# Substitutions in a minibinder against a putative pre-16S rRNA nuclease

The target is a putative pre-16S rRNA nuclease from Actinomycetes.

Target sequence: MPDGTRLGLDWGKARIGVAAANAGTTFAYPVETVTAGPDELQRLVSIVREFEPGVIYVGLPLTLKGERSFAAEFVLGKAAALAAVVAPVHVRLVDERMSTASASRSLGSAGRRAKQQRSVIDQAAAVEILQRAIDAEERDGEPVGEPAPKEEL

Starting binder sequence: DFDYEKLSDKEKLNFYRQAKYVLKLYEKAKNKGISPKEFLEEFFEKNRKAFKSPKFRKQFSKVFEEILKKQ

This is the structural model for those sequences.
Amino acid sequence: MPDGTRLGLDWGKARIGVAAANAGTTFAYPVETVTAGPDELQRLVSIVREFEPGVIYVGLPLTLKGERSFAAEFVLGKAAALAAVVAPVHVRLVDERMSTASASRSLGSAGRRAKQQRSVIDQAAAVEILQRAIDAEERDGEPVGEPAPKEEL
Amino acid sequence: DFDYEKLSDKEKLNFYRQAKYVLKLYEKAKNKGISPKEFLEEFFEKNRKAFKSPKFRKQFSKVFEEILKKQ
Repeated sequence: MPDGTRLGLDWGKARIGVAAANAGTTFAYPVETVTAGPDELQRLVSIVREFEPGVIYVGLPLTLKGERSFAAEFVLGKAAALAAVVAPVHVRLVDERMSTASASRSLGSAGRRAKQQRSVIDQAAAVEILQRAIDAEERDGEPVGEPAPKEEL
Repeated sequence: DFDYEKLSDKEKLNFYRQAKYVLKLYEKAKNKGISPKEFLEEFFEKNRKAFKSPKFRKQFSKVFEEILKKQ
């Protein structure tokens, strides 16, 4: 069973939910919501330095048939950029299909919710992504998902 | 095996952060009359796979109660 610290990310266009699971436990908990934008990588690097994870899991919003959506292509680009700046920490993409957070976003929940509740929802999505990845690690005995794509020269 | 004294300062801080989160869950539940000890017993049982180590659970409970006393 892996012992190291894990991070989980729910990477949206406006906000990035961040979750962690500490060394010595496989329990995921919310950490913070990062505002997406030009300073997002700087903030994420600071979080990585603070938690010193062995792996970062990023949710990949595939269609129910497993196809890359427009949202999935966005996340792939972001994961590649993150992997470049946090090396040698591994960044891996994990399937987000059928998550509670994915279903809530599909139903248009953003139009009816109070603004302050959005950061809690983003962090809860990150917790679910991370917890699912850790449960799969436990079954497989190794990190799961696919490595983030490499940026070309 | 879990050994709290071998944790780095950053790892101990993260241990504290995790305990603070679980305390927030307790605060949502405490108006139903559950004691802190009863809450933690139920919490560890529901999350048995994540909290397998008795040494970890003992230290976690200690930190949880220390945070609770400061409130």

All structures are predictions, and effects on binding are judged from their computed interface scores rather than measured.

## Round 1: N14V, F15Y, Y21W

The binder carrying N14V, F15Y and Y21W scores below the starting design. Originally, N14 makes a backbone hydrogen bond to target N22 and rests against target F51, F15 only grazes target N22, and Y21 lies across target F27, Y29 and P30. The variant cannot be placed reliably. The larger tryptophan or the loss of the polar asparagine may be responsible, but the effects cannot be separated.

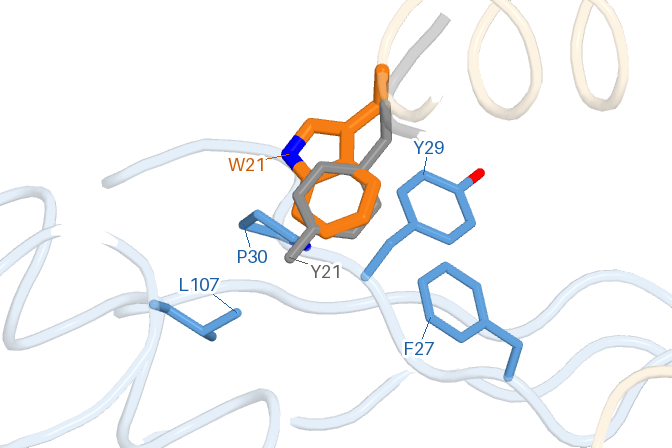
Binder Y21W beside target F27, Y29 and P30, with the old side chain in gray, the new one in orange and target residues in blue. Here and below, any dashes link polar atoms that lie close in one sampled model; a bond that most other predictions lack is treated as absent in the text.

## Round 2: N14H

N14H alone ranks about level with the starting design, which is retained. Histidine keeps the contacts with target N22 and F51, and also touches and hydrogen-bonds to target E50. Nearby, binder R17 trades target F51 for Y29, binder Q18 moves its hydrogen bond from target N22 to the F27 backbone, and binder K10 loses its bond to the target R49 backbone. Gains and losses appear to cancel.

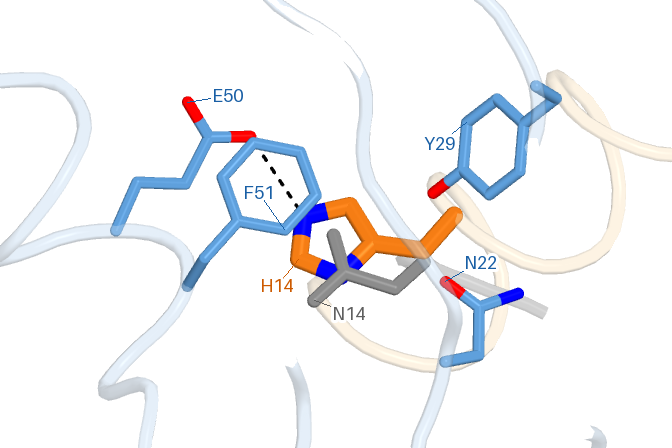
Binder N14H with target N22, Y29, E50 and F51.

## Round 3: N14F, R17V

Together, N14F and R17V are predicted to impair binding severely. In the starting design, R17 forms a salt bridge with target E50 and leans on target F51. Valine has neither the charge nor the reach for that role, and phenylalanine lacks the polar groups of asparagine or histidine. Either could explain why no dependable complex emerges.

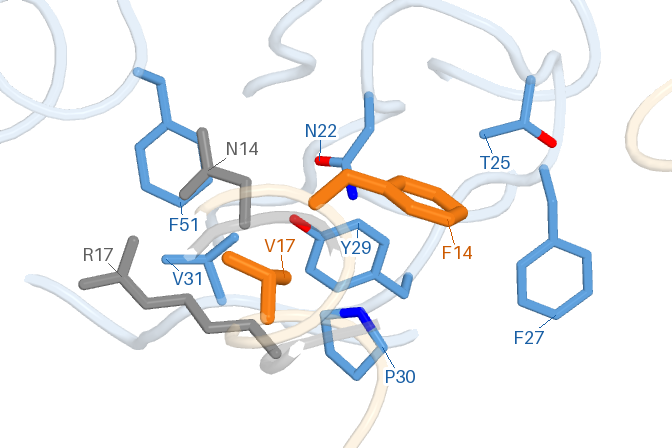
Binder N14F and R17V, overlaid on the earlier design's pose, near target N22, Y29 and F51.

## Round 4: F43W, A50V

The F43W and A50V variant is far inferior to the starting design by the score. Both original residues lie in the binder's second helix and touch target F27, with A50 also meeting target T26. Each replacement adds bulk around the same target loop, so crowding is plausible, although the variant's placement is too uncertain to show it.

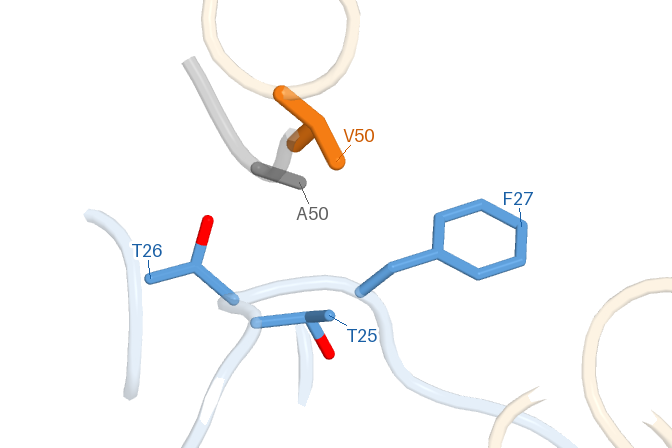
Binder A50V beside target T25, T26 and F27.

## Round 5: K10Y, A50M, F51Y

With K10Y, A50M and F51Y, the binder underperforms the starting design by a wide margin in silico. Binder K10 normally forms a salt bridge with target E52 and a hydrogen bond to the target R49 backbone, and tyrosine cannot supply its charge. The other substitutions lengthen binder A50 and add a hydroxyl to binder F51, both next to target F27. No trustworthy arrangement is found.

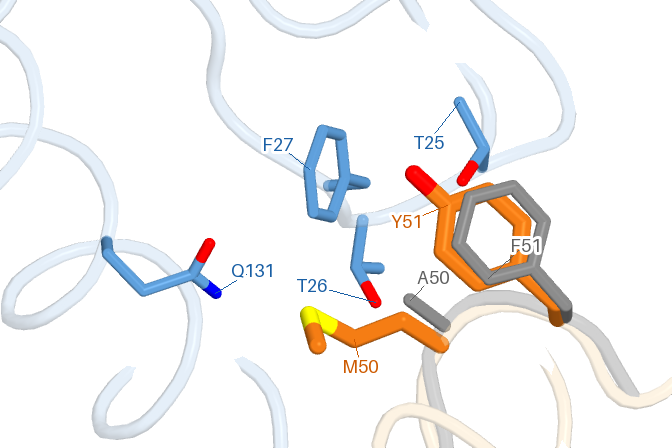
Binder A50M and F51Y, overlaid on the earlier design's pose, near target T25, T26 and F27.

## Round 6: K10R, N14Y, A50L

Combining K10R, N14Y and A50L ranks much lower than the starting design. Arginine preserves the positive charge facing target E52, yet the binding mode becomes uncertain. Suspicion falls more readily on the large tyrosine near target F51 or on leucine where alanine met target T26 and F27, though neither is tested alone.

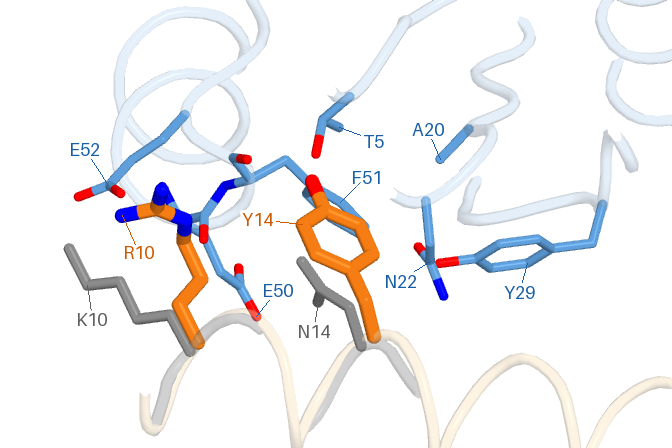
Binder N14Y and K10R, overlaid on the earlier design's pose, near target N22, E50, F51 and E52.

## Round 7: N14T, Q18H, K52V

N14T, Q18H and K52V jointly score far below the starting design, and the model cannot settle on a complex. Binder Q18 originally hydrogen-bonds to target N22 while lying against target F27 and Y29, a combination that the more rigid histidine may not reproduce. Threonine also introduces branching at binder position 14. Binder K52 only brushes target M1, making it a less obvious cause.

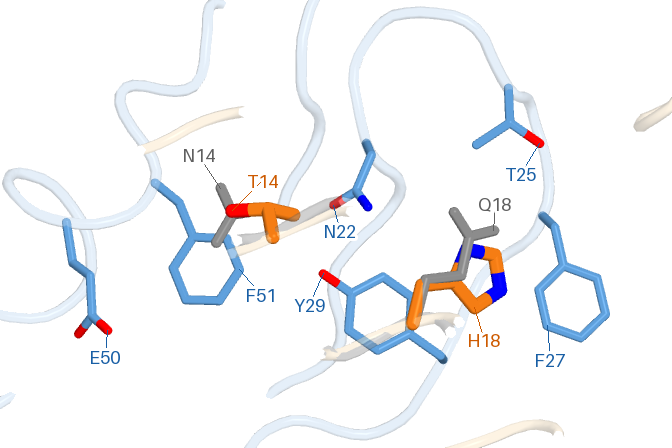
Binder Q18H and N14T, overlaid on the earlier design's pose, near target N22, F27, Y29 and F51.

## Round 8: N14L, Q18V, Y21V

A large loss of binding is predicted for N14L, Q18V and Y21V. These substitutions make one face of the binder's first helix aliphatic, removing the amide that bonds to target N22 and the ring that covers target F27, Y29 and P30. With no reliable model of the variant, the tentative lesson is that hydrophobicity cannot replace shape and polar pairing.

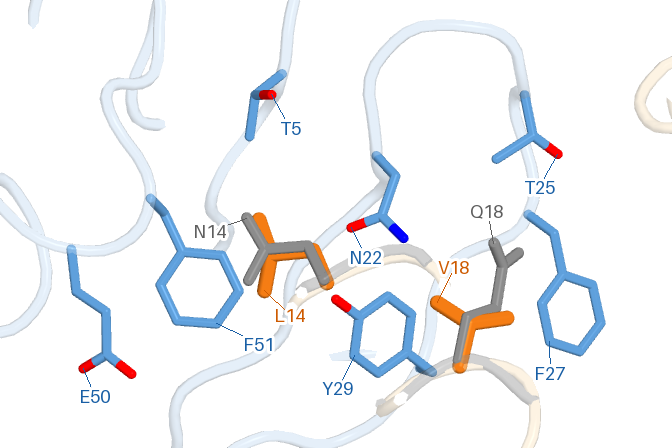
Binder N14L and Q18V, overlaid on the earlier design's pose, near target N22, F27, Y29 and F51.

## Round 9: K10F, R17H

The K10F and R17H pair ranks far lower than the starting design. The original residues form salt bridges with target E52 and E50, respectively. Phenylalanine is uncharged and histidine is mostly neutral, so the failure to find a convincing complex is consistent with a need for positive charge opposite these glutamates.

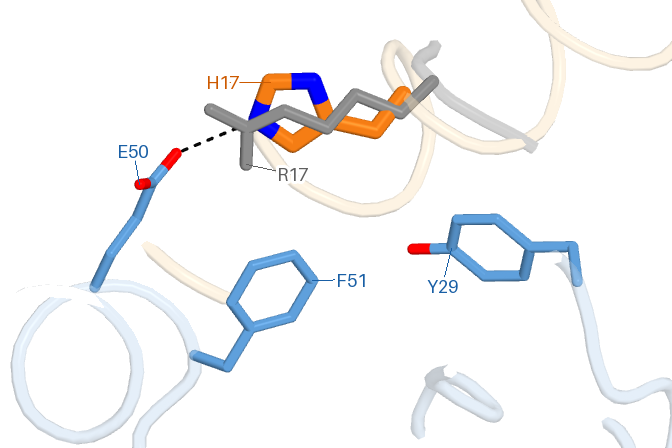
Binder R17H with target Y29, E50 and F51.

## Round 10: Y21I

Y21I by itself scores far below the starting design, and its position on the target becomes uncertain. Here the loss belongs to a single substitution. Tyrosine offers a broad, flat surface to target F27, Y29 and P30, which the shorter, branched isoleucine probably cannot span. Aromatic rings commonly sit well against proline and other rings.

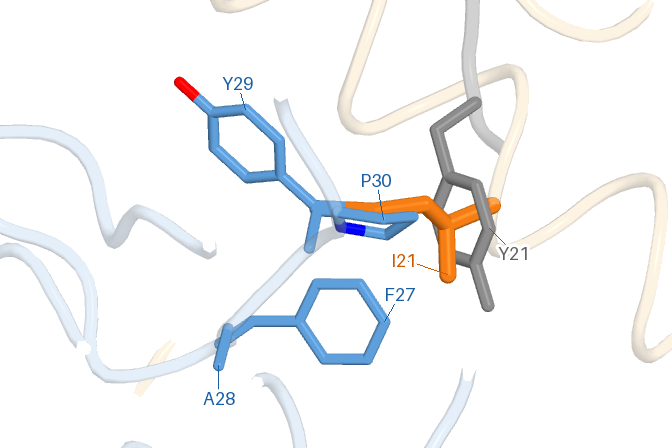
Binder Y21I beside target F27, A28, Y29 and P30.

## Round 11: N47S

On its own, N47S is predicted to impair binding sharply. Binder N47, in the second helix, simply rests against target F27, yet the serine variant yields no credible complex. The shorter side chain may leave a gap or alter the helix locally, but this modest contact does not fully explain so large an effect.

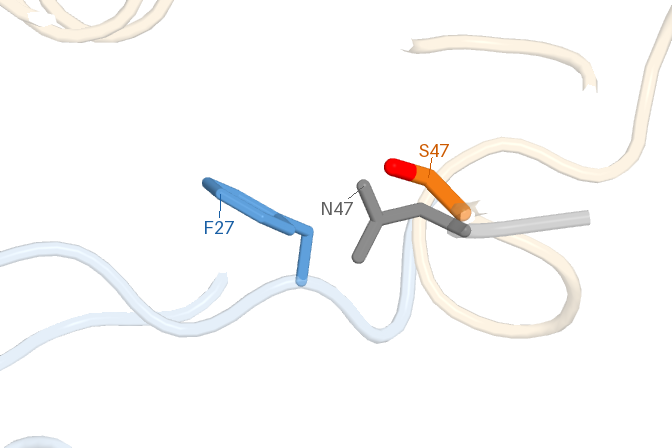
Binder N47S, overlaid on the earlier design's pose, beside target F27.

## Round 12: V22G, F51Y, F56I

The variant with V22G, F51Y and F56I is markedly inferior to the starting design by the score. Binder V22 scarcely reaches target F27, but glycine may destabilize its helix. Binder F51 gains a hydroxyl next to target F27, and binder F56 loses the ring that meets target T25. Without a dependable structure, these explanations remain open.

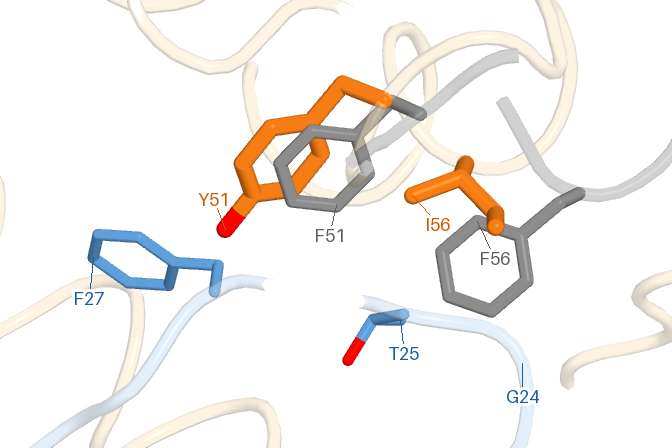
Binder F56I and F51Y with target G24, T25 and F27.

## Round 13: L13R, K30L

L13R with K30L far outperforms the starting design in silico and becomes the best design so far. Binder L13 has no persistent target contact, whereas arginine reaches target E50 and forms a salt bridge. Binder R17 also gains contact with target Y29. Position 30 makes no lasting contact before or after, so the new charge pair is the likelier cause, although K30L could act through the binder's fold.

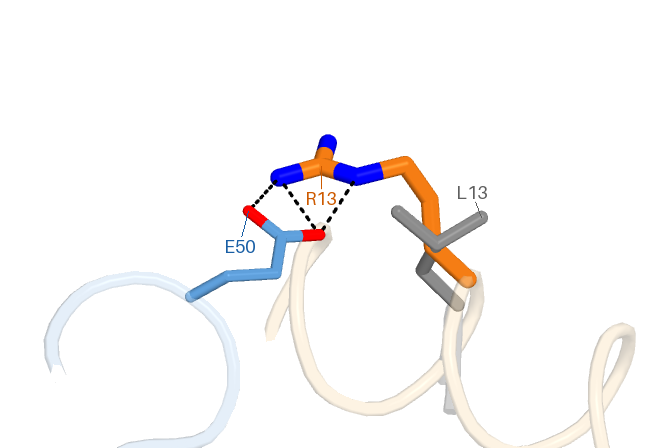
Binder L13R with target E50.

## Round 14: F56Y

Added to the L13R and K30L design, F56Y is predicted to improve binding and is carried forward. Phenylalanine in the binder's third helix touches target T25. Tyrosine keeps that contact, extends to target G24 and hydrogen-bonds to target N22. A backbone-to-backbone hydrogen bond also appears between binder A50 and target T26. A ring with a polar tip seems well matched to this polar loop.

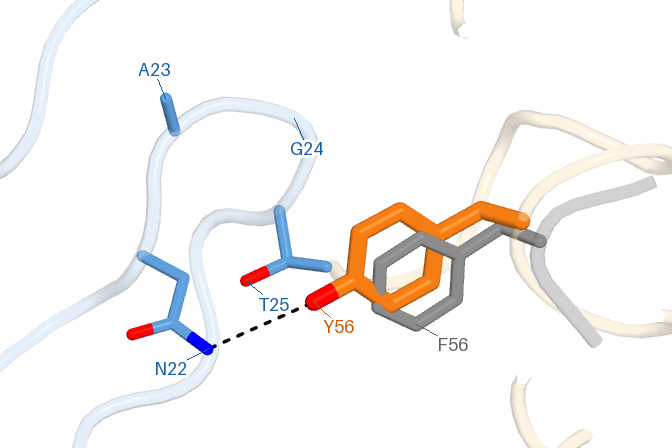
Binder F56Y with target N22, A23, G24 and T25.

## Round 15: R17K, A50V

R17K and A50V together score far below the best design so far. Lysine preserves the salt bridge with target E50 but loses arginine's close contact with target Y29, E50 and F51. Valine retains alanine's contacts with target T26 and F27, including the backbone bond. This suggests that arginine's flat guanidinium group matters beyond its charge, though A50V, also present in round 4, may contribute.

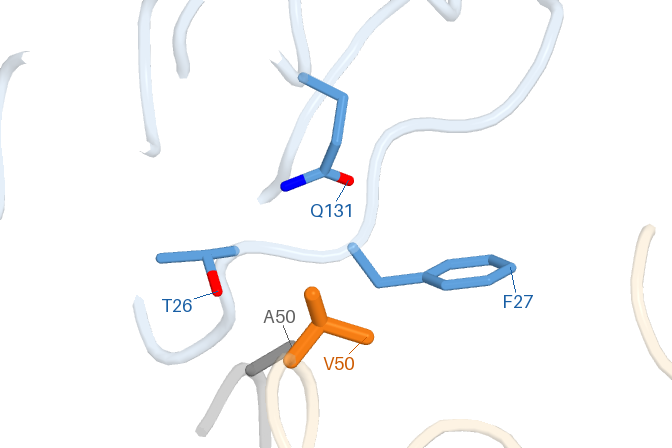
Binder A50V with target T26, F27 and Q131.

## Round 16: N14M, Q18Y, F43Y

Introducing N14M, Q18Y and F43Y ranks the binder much lower than the best design so far. In that design, Q18 hydrogen-bonds to target T25 and touches target N22 and Y29, a space that may be too tight for tyrosine. Methionine removes the amide near target F51, and F43Y adds a hydroxyl near target F27. The variant has no well-defined placement, and the cause is unresolved.

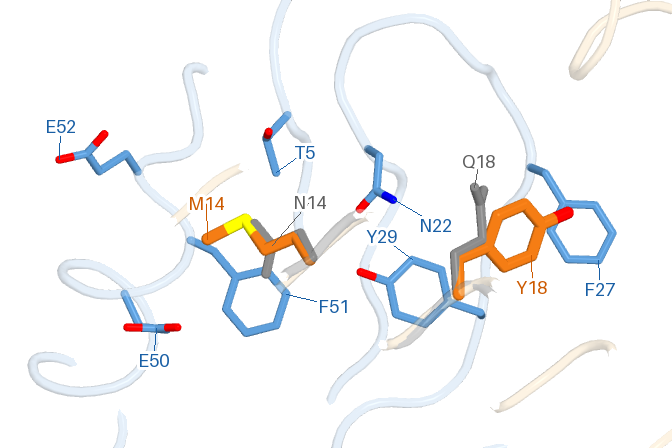
Binder Q18Y and N14M, overlaid on the earlier design's pose, near target N22, F27, Y29 and F51.

## Round 17: E11R, Q18E, E27Y

The combination of E11R, Q18E and E27Y is superior to the best design so far by the score, and is kept. Binder E11 has no stable contact, but arginine hydrogen-bonds to the target E52 backbone. Glutamate, nearly the shape of Q18, bonds to target N22 as well as T25 and lies against target F27 and Y29. Binder position 27 still makes no lasting contact. Binder N14 gains a hydrogen bond to the target E50 backbone, while binder R17 no longer presses against that residue. The added hydrogen bonds plausibly explain the gain, but no substitution is isolated.

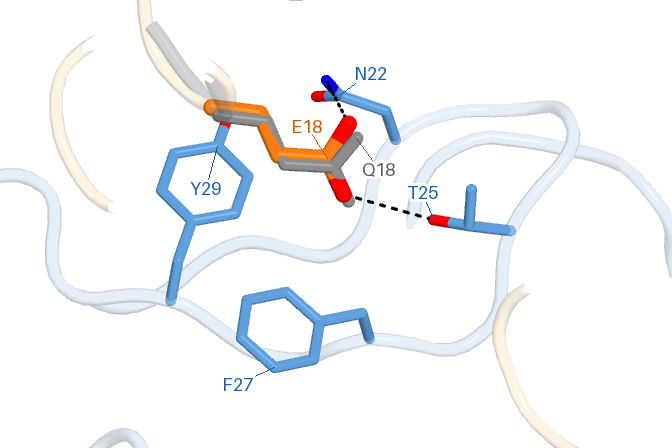
Binder Q18E with target N22, T25, F27 and Y29.

## The final design and what the target favors

The best design overall carries E11R, L13R, Q18E, E27Y, K30L and F56Y. It ranks far higher than the start, and its interface is predicted with confidence.

Final binder sequence: DFDYEKLSDKRKRNFYREAKYVLKLYYKALNKGISPKEFLEEFFEKNRKAFKSPKYRKQFSKVFEEILKKQ

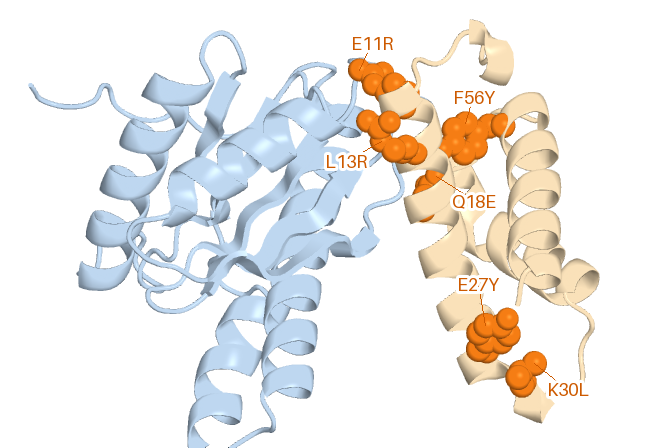
The final complex, with the target in pale blue, the binder in pale orange and side chains that differ from the start as orange spheres.

The predictions favor a snug enclosure of target F27 by binder Y21, F43, N47, A50 and F51. Tyrosine at position 21, which also covers target Y29 and P30, and asparagine at 47 have the clearest support, since replacing either alone is very costly. Larger residues at binder positions 21, 43, 50 and 51 appear only in lower-ranking combinations, which argues for caution.

Opposite target E50 and E52, the models favor long, positive side chains: K10 and R13 for salt bridges, R11 for a backbone hydrogen bond, and R17 for contact with target Y29 and F51. Around target N22 and T25, they favor well-placed polar groups, supplied by binder E18 and Y56. Binder position 14 accepts asparagine or histidine.

The changes to avoid, on these predictions, are smaller side chains at binder positions 21 and 47 and, less certainly, hydrophobic replacements at 14 and 18, loss of charge at 10 or loss of arginine at 17.